The target is a universal stress protein from Rhodanobacteraceae.

Target sequence: MHRESTEAQPKSLFRHLLLPIDGSDLSLRAFSMGLELAKTFDAKVLALHVVPPFNSFAYMTELLAATELSFSQQAVQTASRYLDEAKALAKAAQVPCECHYAFGERPHQAILDAVNEHHCDLIVMATHGWHGLNRLMLGSETQKVLLQSKIPVLVCR

Starting nanobody, numbered sequentially along the chain: QLQLVESGGGLVQAGGSLRLSCTASGFTNLMGWFRQGPGKEREFVASISVPVGITYYADSVKGRFTISRDNAKNTLYLQMNSLKSEDTAVYYCAASRYVSSDYVLSERGFAYWGKGTRVTVSS

Predicted complex (target, then binder):
């Protein structure tokens, strides 16, 4: 006796989510929402941390590095910590996750490039990062992603 | 697209030395060397992270090969000393814009590939 074993399955709306993280509470909430969406769609995620340029205001206030090399070494340690937290959250949620970091002069471009290289179909990101001093406006990197993305972007408040 | 151009391959006697070069057309966060010997699968040789410069080596080349990078010239080097006949291969430069600790030793961690340069070690 043969069971009918195949039906055309509708494609999941999203299969591969890009989840930028920067260590802020807001980015962590956006990451957690991305994990819940990935569970819903049975999707995998890519967690990405972009290390901004050495002269970035965010890095000057967070990483008090004395030299450019010392700054870069501390930035890699910080990226590893953020990505280890992301990996642990994804494992607890049973969501497949690859975790990457990159130094990038333009964080929005690194995000958009990762979408293309990894064939992501949704970006889930916070309204702003470390520079979110004005809650009435989107952060500059989020605005640039929204203007340039060719795939859907979910922006979390 | 990031482009990678290797050079420096050639014929060398066993015990000799050779230096490979690879010039990248753009910014990278991870660069490395892979090789494919006759009738074999392509295998990892060495990699280096940028800008921090963390290096990784396959056990078969550790102590004989040195990976390095000239950031000003955007050029990756592989210094190969004490060459053996089993080092005969096509050597490929590889690169990525991203670093994942899980894949710094495997092809999965590298998105861009050169066309390769042939190294032949005779004895």
């Amino acid at each position: 006796m043969h069971r009918e074993s195949t039906e055309a399955q509708p494609k999941s709306l999203f299969r591969h989510l890009l989840l930028p993280i920067d260590g802020s509470d807001l980015s962590l909430r956006a990451f957690s929402m991305g994990l819940e969406l990935a569970k819903t769609f049975d999707a995998k995620v890519l967690a990405l941390h972009v290390v901004p340029p050495f002269n970035s205001f965010a890095y000057m206030t967070e990483l008090l590095a004395a030299t450019e090399l010392s700054f870069s070494q501390q930035a890699v340690q910080t990226a590893s910590r953020y990505l280890d937290e992301a990996k642990a959250l994804a494992k607890a949620a049973q969501v497949p996750c690859e975790c990457h970091y990159a130094f990038g002069e333009r964080p929005h471009q690194a995000i958009l490039d990762a979408v293309n290289e990894h064939h992501c179909d949704l970006i889930v990101m916070a309204t702003h990062g470390w520079h979110g001093l004005n809650r009435l406006m989107l952060g500059s990197e989020t605005q640039k992603v929204l203007l340039q993305s060719k795939i859907p972007v979910l922006v979390c408040r | 697209q990031l482009q990678l151009v290797e050079s420096g391959g050639g014929l060398v006697q066993a015990g000799g030395s050779l230096r490979l070069s690879c010039t990248a057309s753009g910014f990278t966060n991870l660069m490395g060397w892979f090789r494919q010997g006759p009738g074999k699968e392509r295998e990892f040789v060495a990699s280096i992270s940028v800008p921090v410069g963390i290096t990784y080596y396959a056990d078969s080349v550790k102590g004989r090969f040195t990976i390095s990078r000239d950031n000003a010239k955007n050029t990756l080097y592989l210094q190969m000393n004490s060459l053996k006949s089993e080092d005969t291969a096509v050597y490929y430069c590889a690169a990525s814009r991203y670093v994942s600790s899980d894949y710094v030793l495997s092809e999965r961690g590298f998105a861009y590939w050169g066309k390769g340069t042939r190294v032949t070690v005779s004895s």

All structures and binding effects described here are computed predictions, not measurements.

Problem: How does the starting binder fare with aspartate in place of Pro51 and isoleucine in place of Val99?

Solution: It is predicted to bind much more weakly. Originally, Pro51 rests against the target's Phe103, and Val99 pairs backbone to backbone with the target's Tyr101. The mutant cannot be reliably placed on the target, so contacts cannot explain the loss. The starting design remains the template for further substitutions.

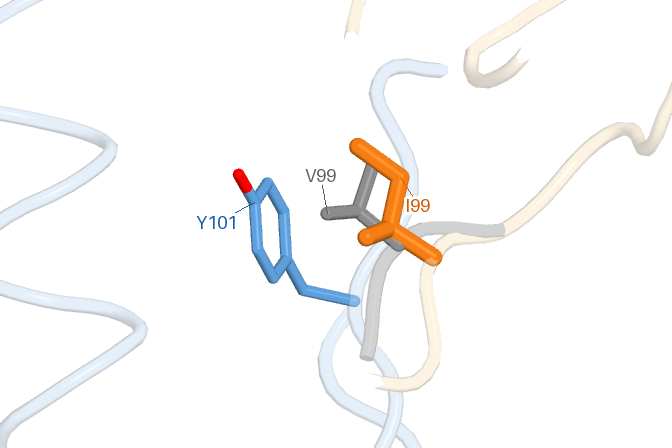
Isoleucine in place of Val99 beside the target's Tyr101, with the old side chain gray, the new one orange and target residues blue. Throughout, dashed lines are the polar contacts of just the one model drawn; the text follows the consensus of the predictions, so the two can differ.

Problem: What about methionine in place of Pro51 and aspartate in place of Val99?

Solution: Predicted affinity is lower, and the template stays. Met51 still touches the target's Phe103, while Asp99 keeps the backbone pairing and adds a hydrogen bond to the target's Tyr101. Partly burying a charge may be costly, but either substitution could be responsible.

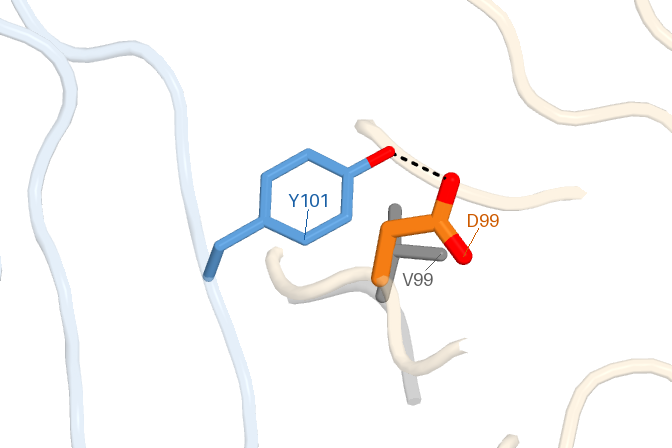
Aspartate in place of Val99, beside the target's Tyr101.

Problem: What does isoleucine in place of Asn29 do?

Solution: It makes a far poorer predicted binder and is dropped. Asn29 lies against the target's Ala102 and Phe103, hydrogen-bonding to the latter's backbone. Isoleucine's side chain cannot form that bond, a plausible cause, although the mutant yields no dependable model of the complex.

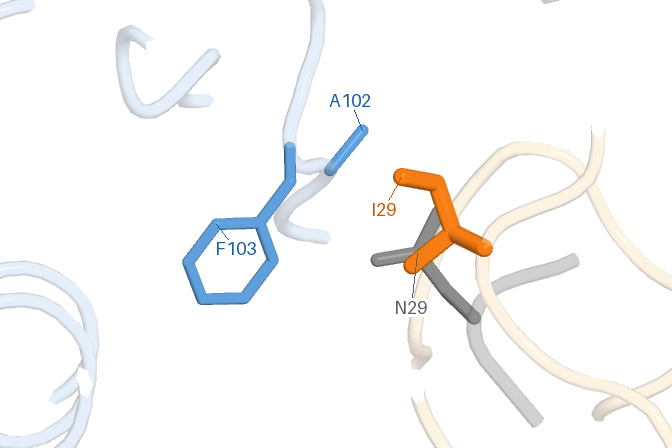
Isoleucine in place of Asn29, near the target's Ala102 and Phe103.

Problem: How does threonine in place of Tyr98 affect binding?

Solution: This mutant is predicted to bind much more tightly and becomes the template. Tyrosine spans the target's Leu48, His100, Ala102, Ala114 and Glu117, bonding to the backbone at Ala110 and Ala114. Threonine still nestles against His100 and Ala114, and hydrogen-bonds to the target's His100, Glu117 and His118. The binder's Ser96 also gains a bond to Glu117. A small polar residue seems to suit these polar neighbors better than a bulky ring.

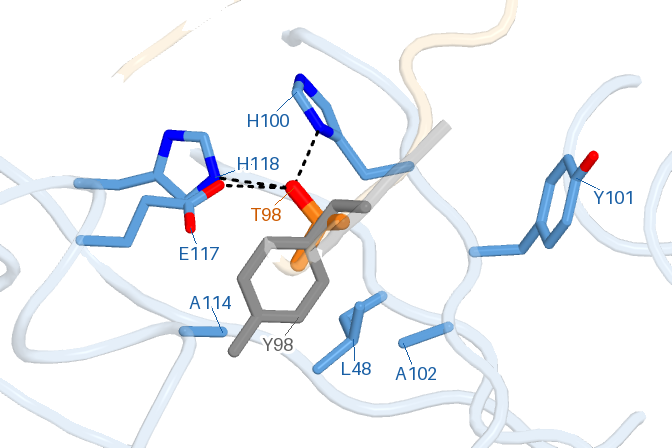
Threonine in place of Tyr98, among the target's His100, Ala114, Glu117 and His118.

Problem: What follows from threonine in place of both Pro51 and Val52, with histidine in place of Ser96?

Solution: Predicted affinity is much lower, so none is kept. The threonines preserve contacts with the target's Ser72 and Phe103. His96 retains the bond to the target's Glu117 and presses against it and His118, while the binder's Thr98 loses touch with Ala114 and Glu117. Crowding by histidine is possible, but its effect is not isolated.

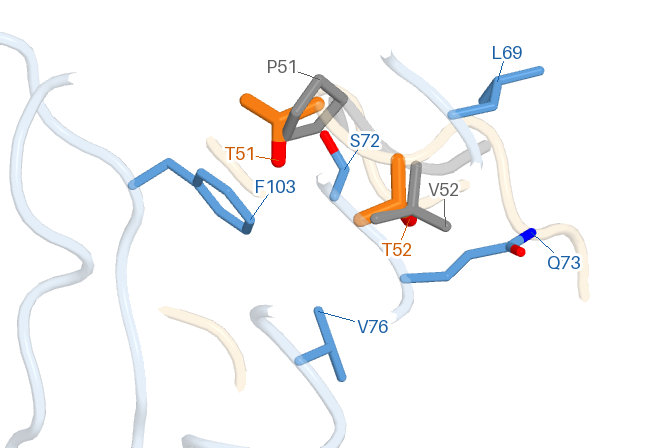
Threonine in place of Pro51 and Val52, near the target's Ser72, Gln73 and Phe103.

Problem: What happens with valine in place of Asn29 and arginine in place of Ser100?

Solution: The mutant is a far poorer predicted binder and is set aside. Arg100 gains a salt bridge to the target's Glu98, but Val29 lacks the bond to the target's Phe103 backbone. The binder's Phe27 also leaves Phe103, and its Asp102 loses a salt bridge to the target's Lys87. These losses may outweigh the new charge pair.

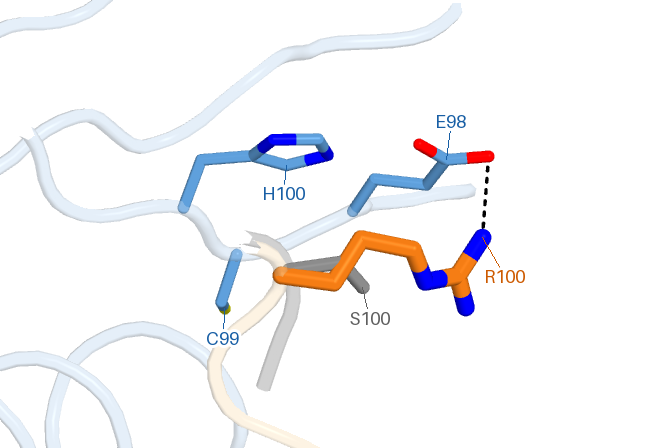
Arginine in place of Ser100, beside the target's Glu98, Cys99 and His100.

Problem: How does valine in place of Thr98 compare?

Solution: It is predicted to bind much more weakly, so threonine stays. Valine is similar in size and still touches the target's His100 and Ala114, but the hydrogen bonds to His100, Glu117 and His118 vanish. This suggests that the hydroxyl matters, beyond small size alone.

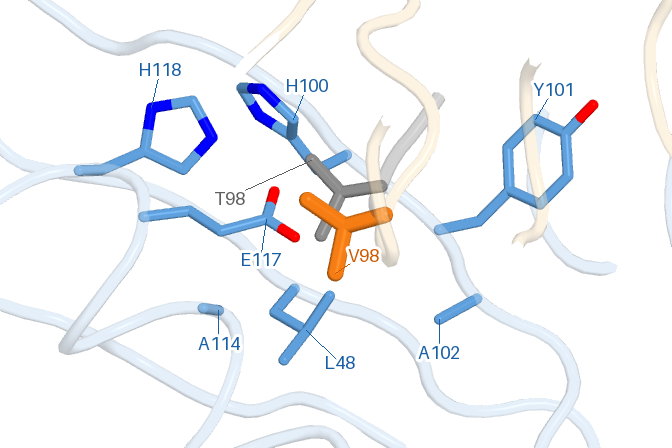
Valine in place of Thr98, among the target's His100, Ala114, Glu117 and His118.

Problem: What comes of threonine in place of Ile54 and serine in place of Ala111?

Solution: Predicted affinity is higher, and both join the template. Position 54 has no lasting target contact either way. Ser111 keeps alanine's contact with the target's Glu117 and adds a hydrogen bond, while the binder's Thr98 gives up its bonds to that glutamate. Serine offers the more visible explanation, though Thr54 may contribute indirectly.

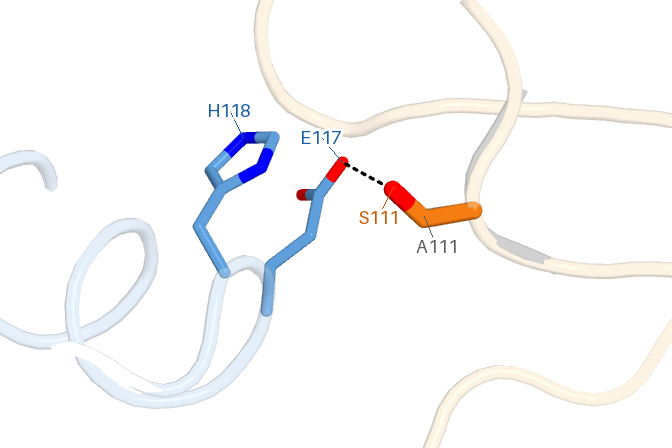
Serine in place of Ala111, near the target's Glu117 and His118.

Problem: What is the effect of valine in place of Ser49, lysine in place of Pro51 and valine in place of Ser101?

Solution: The mutant is a better predicted binder and becomes the template. Lys51 lies against the target's Phe103, as proline does, and adds a salt bridge to Glu68. Val101 keeps the backbone pairing with the target's Cys99, trading serine's side-chain hydrogen bond for contact with the target's Tyr101, which Val49 only grazes. Both charge pairing and nonpolar packing may help.

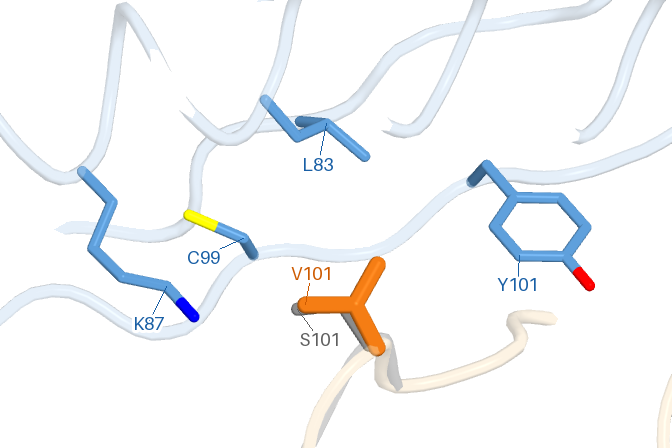
Valine in place of Ser101, near the target's Leu83, Lys87, Cys99 and Tyr101.

Problem: How do valine in place of Lys51 and histidine in place of Val99 fare?

Solution: Predicted affinity is lower, leaving the template unchanged. His99 preserves the contacts with the target's Tyr101. Val51 still meets the target's Phe103 but cannot pair with Glu68, a plausible though unisolated cause.

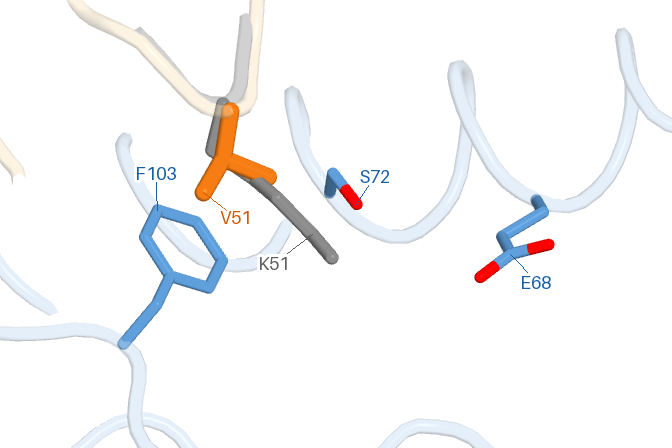
Valine in place of Lys51, near the target's Glu68, Ser72 and Phe103.

Problem: What does valine in place of Thr98 do in the present template?

Solution: The mutant is predicted to bind more weakly and is dropped. Packing against the target's His100 and Ala114 survives, but the hydrogen bonds to His100 and His118 do not, again pointing to the hydroxyl.

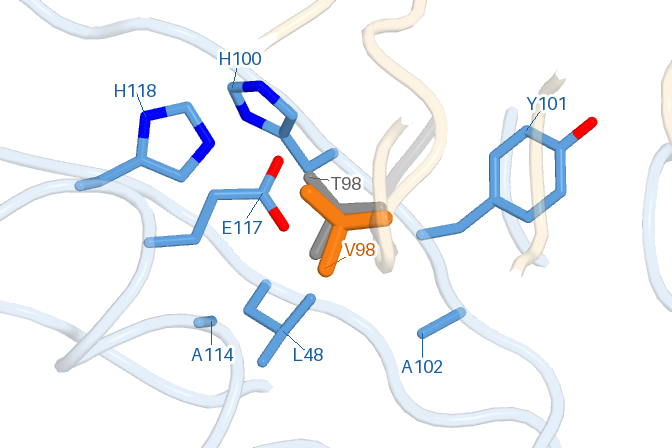
Valine in place of Thr98, with the target's His100, Ala114 and His118.

Problem: What about isoleucine in place of Lys51, tyrosine in place of Thr98 and glutamine in place of Asp102?

Solution: Predicted affinity is far lower, and the template stands. Tyr98 regains its broad contacts, and Gln102 bonds to the target's backbone at Cys97 and Cys99. However, the salt bridges to the target's Glu68 and Lys87 disappear, along with threonine's bonds to the histidines. Broader contact apparently cannot replace these polar pairings.

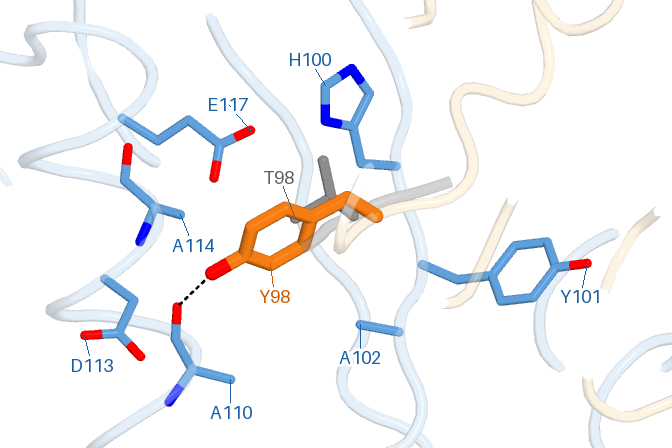
Tyrosine in place of Thr98, among the target's His100, Ala110, Ala114 and Glu117.

Problem: How does lysine in place of Ser96 change things?

Solution: It gives a poorer predicted binder, so serine stays. Lysine replaces a hydrogen bond to the target's Glu117 with a salt bridge, but the binder's Ser111 loses its own bond there, and the binder's Tyr103 leaves the target's Glu98. The longer side chain may disturb more than it adds.

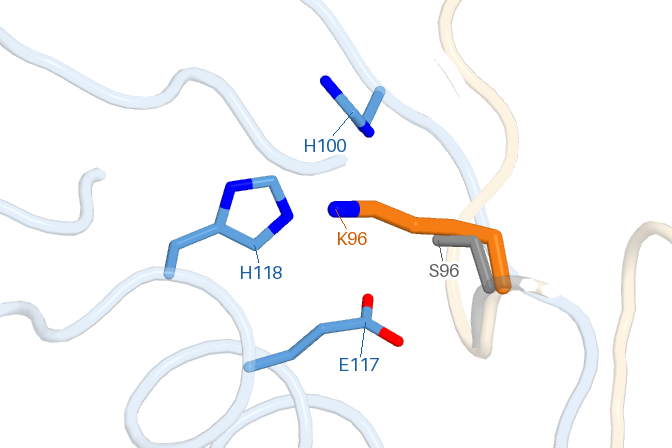
Lysine in place of Ser96, near the target's His100, Glu117 and His118.

Problem: What results from valine in place of Ser100 and glycine in place of Asp102?

Solution: This mutant is predicted to bind more weakly and is not kept. Val100 touches the target's Glu98 as well as His100, while Gly102 gives up the salt bridge to the target's Lys87. The lost charge or glycine's flexibility could contribute, as could the valine.

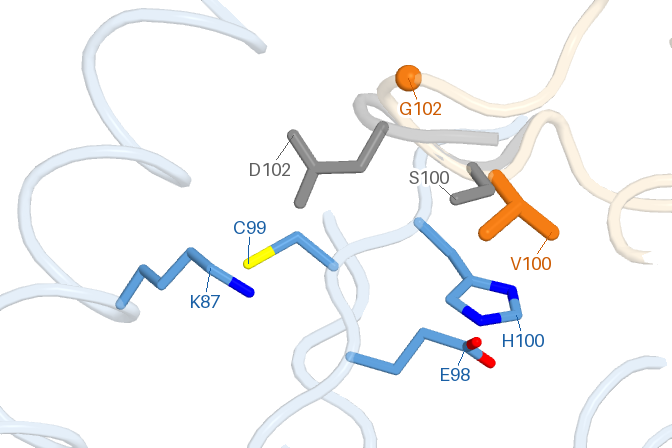
Valine in place of Ser100 and glycine in place of Asp102, near the target's Lys87, Glu98 and His100.

Problem: What do leucine in place of Val52 and phenylalanine in place of Ser100 do?

Solution: Predicted affinity is about the same, and the template is retained. Leu52 extends its reach to the target's Val76, and Phe100 to Glu98. Meanwhile, the binder's Asp102 and Tyr103 part from the target's Lys87 and Glu98, respectively. Gains and losses may cancel.

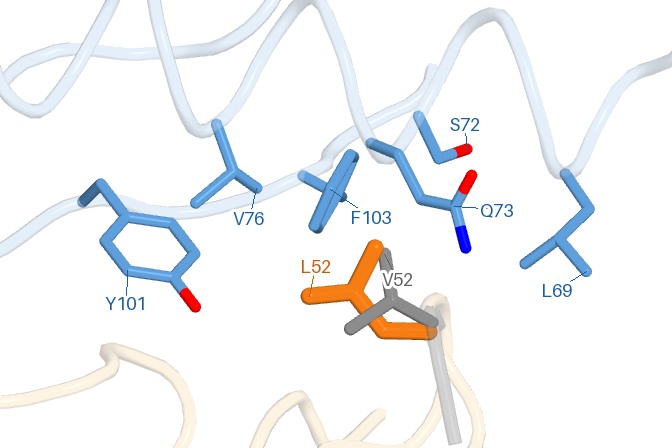
Leucine in place of Val52, near the target's Ser72, Gln73 and Val76.

The best design carries Val49, Lys51, Thr54, Thr98, Val101 and Ser111, and is predicted to bind much more tightly than the starting nanobody.

Final sequence: QLQLVESGGGLVQAGGSLRLSCTASGFTNLMGWFRQGPGKEREFVASIVVKVGTTYYADSVKGRFTISRDNAKNTLYLQMNSLKSEDTAVYYCAASRTVSVDYVLSERGFSYWGKGTRVTVSS

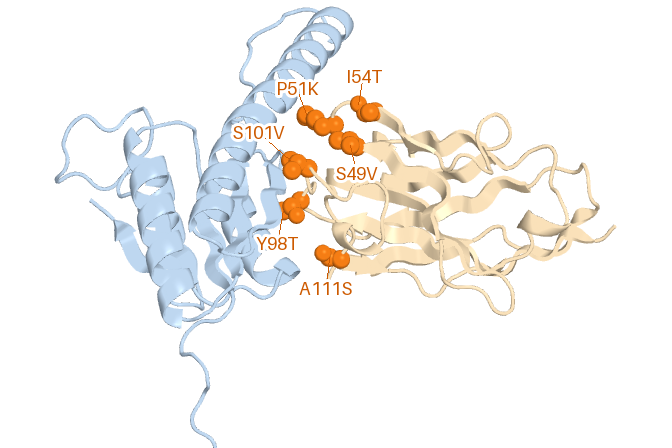
The final complex, with the target pale blue, the binder pale orange and side chains that differ from the start as orange spheres.

The predictions most clearly favor a small hydroxyl-bearing residue at binder position 98, where threonine bonds to the target's His100 and His118 and outperforms valine and tyrosine. They also favor serines at 96 and, less certainly, 111, facing the target's Glu117, and asparagine at 29 for the target's Phe103 backbone.

With less direct support, they favor valines at binder positions 99 and 101, paired along the target's strand at Tyr101 and Cys99. Complementary charges flank this pairing: the binder's Lys51 meets Glu68, its Asp102 meets Lys87, and its unvaried Arg108 meets Glu98. The predictions argue against nonpolar residues at 29 or 98, bulk at 96 or 98, and new contacts that come at the expense of a neighbor's.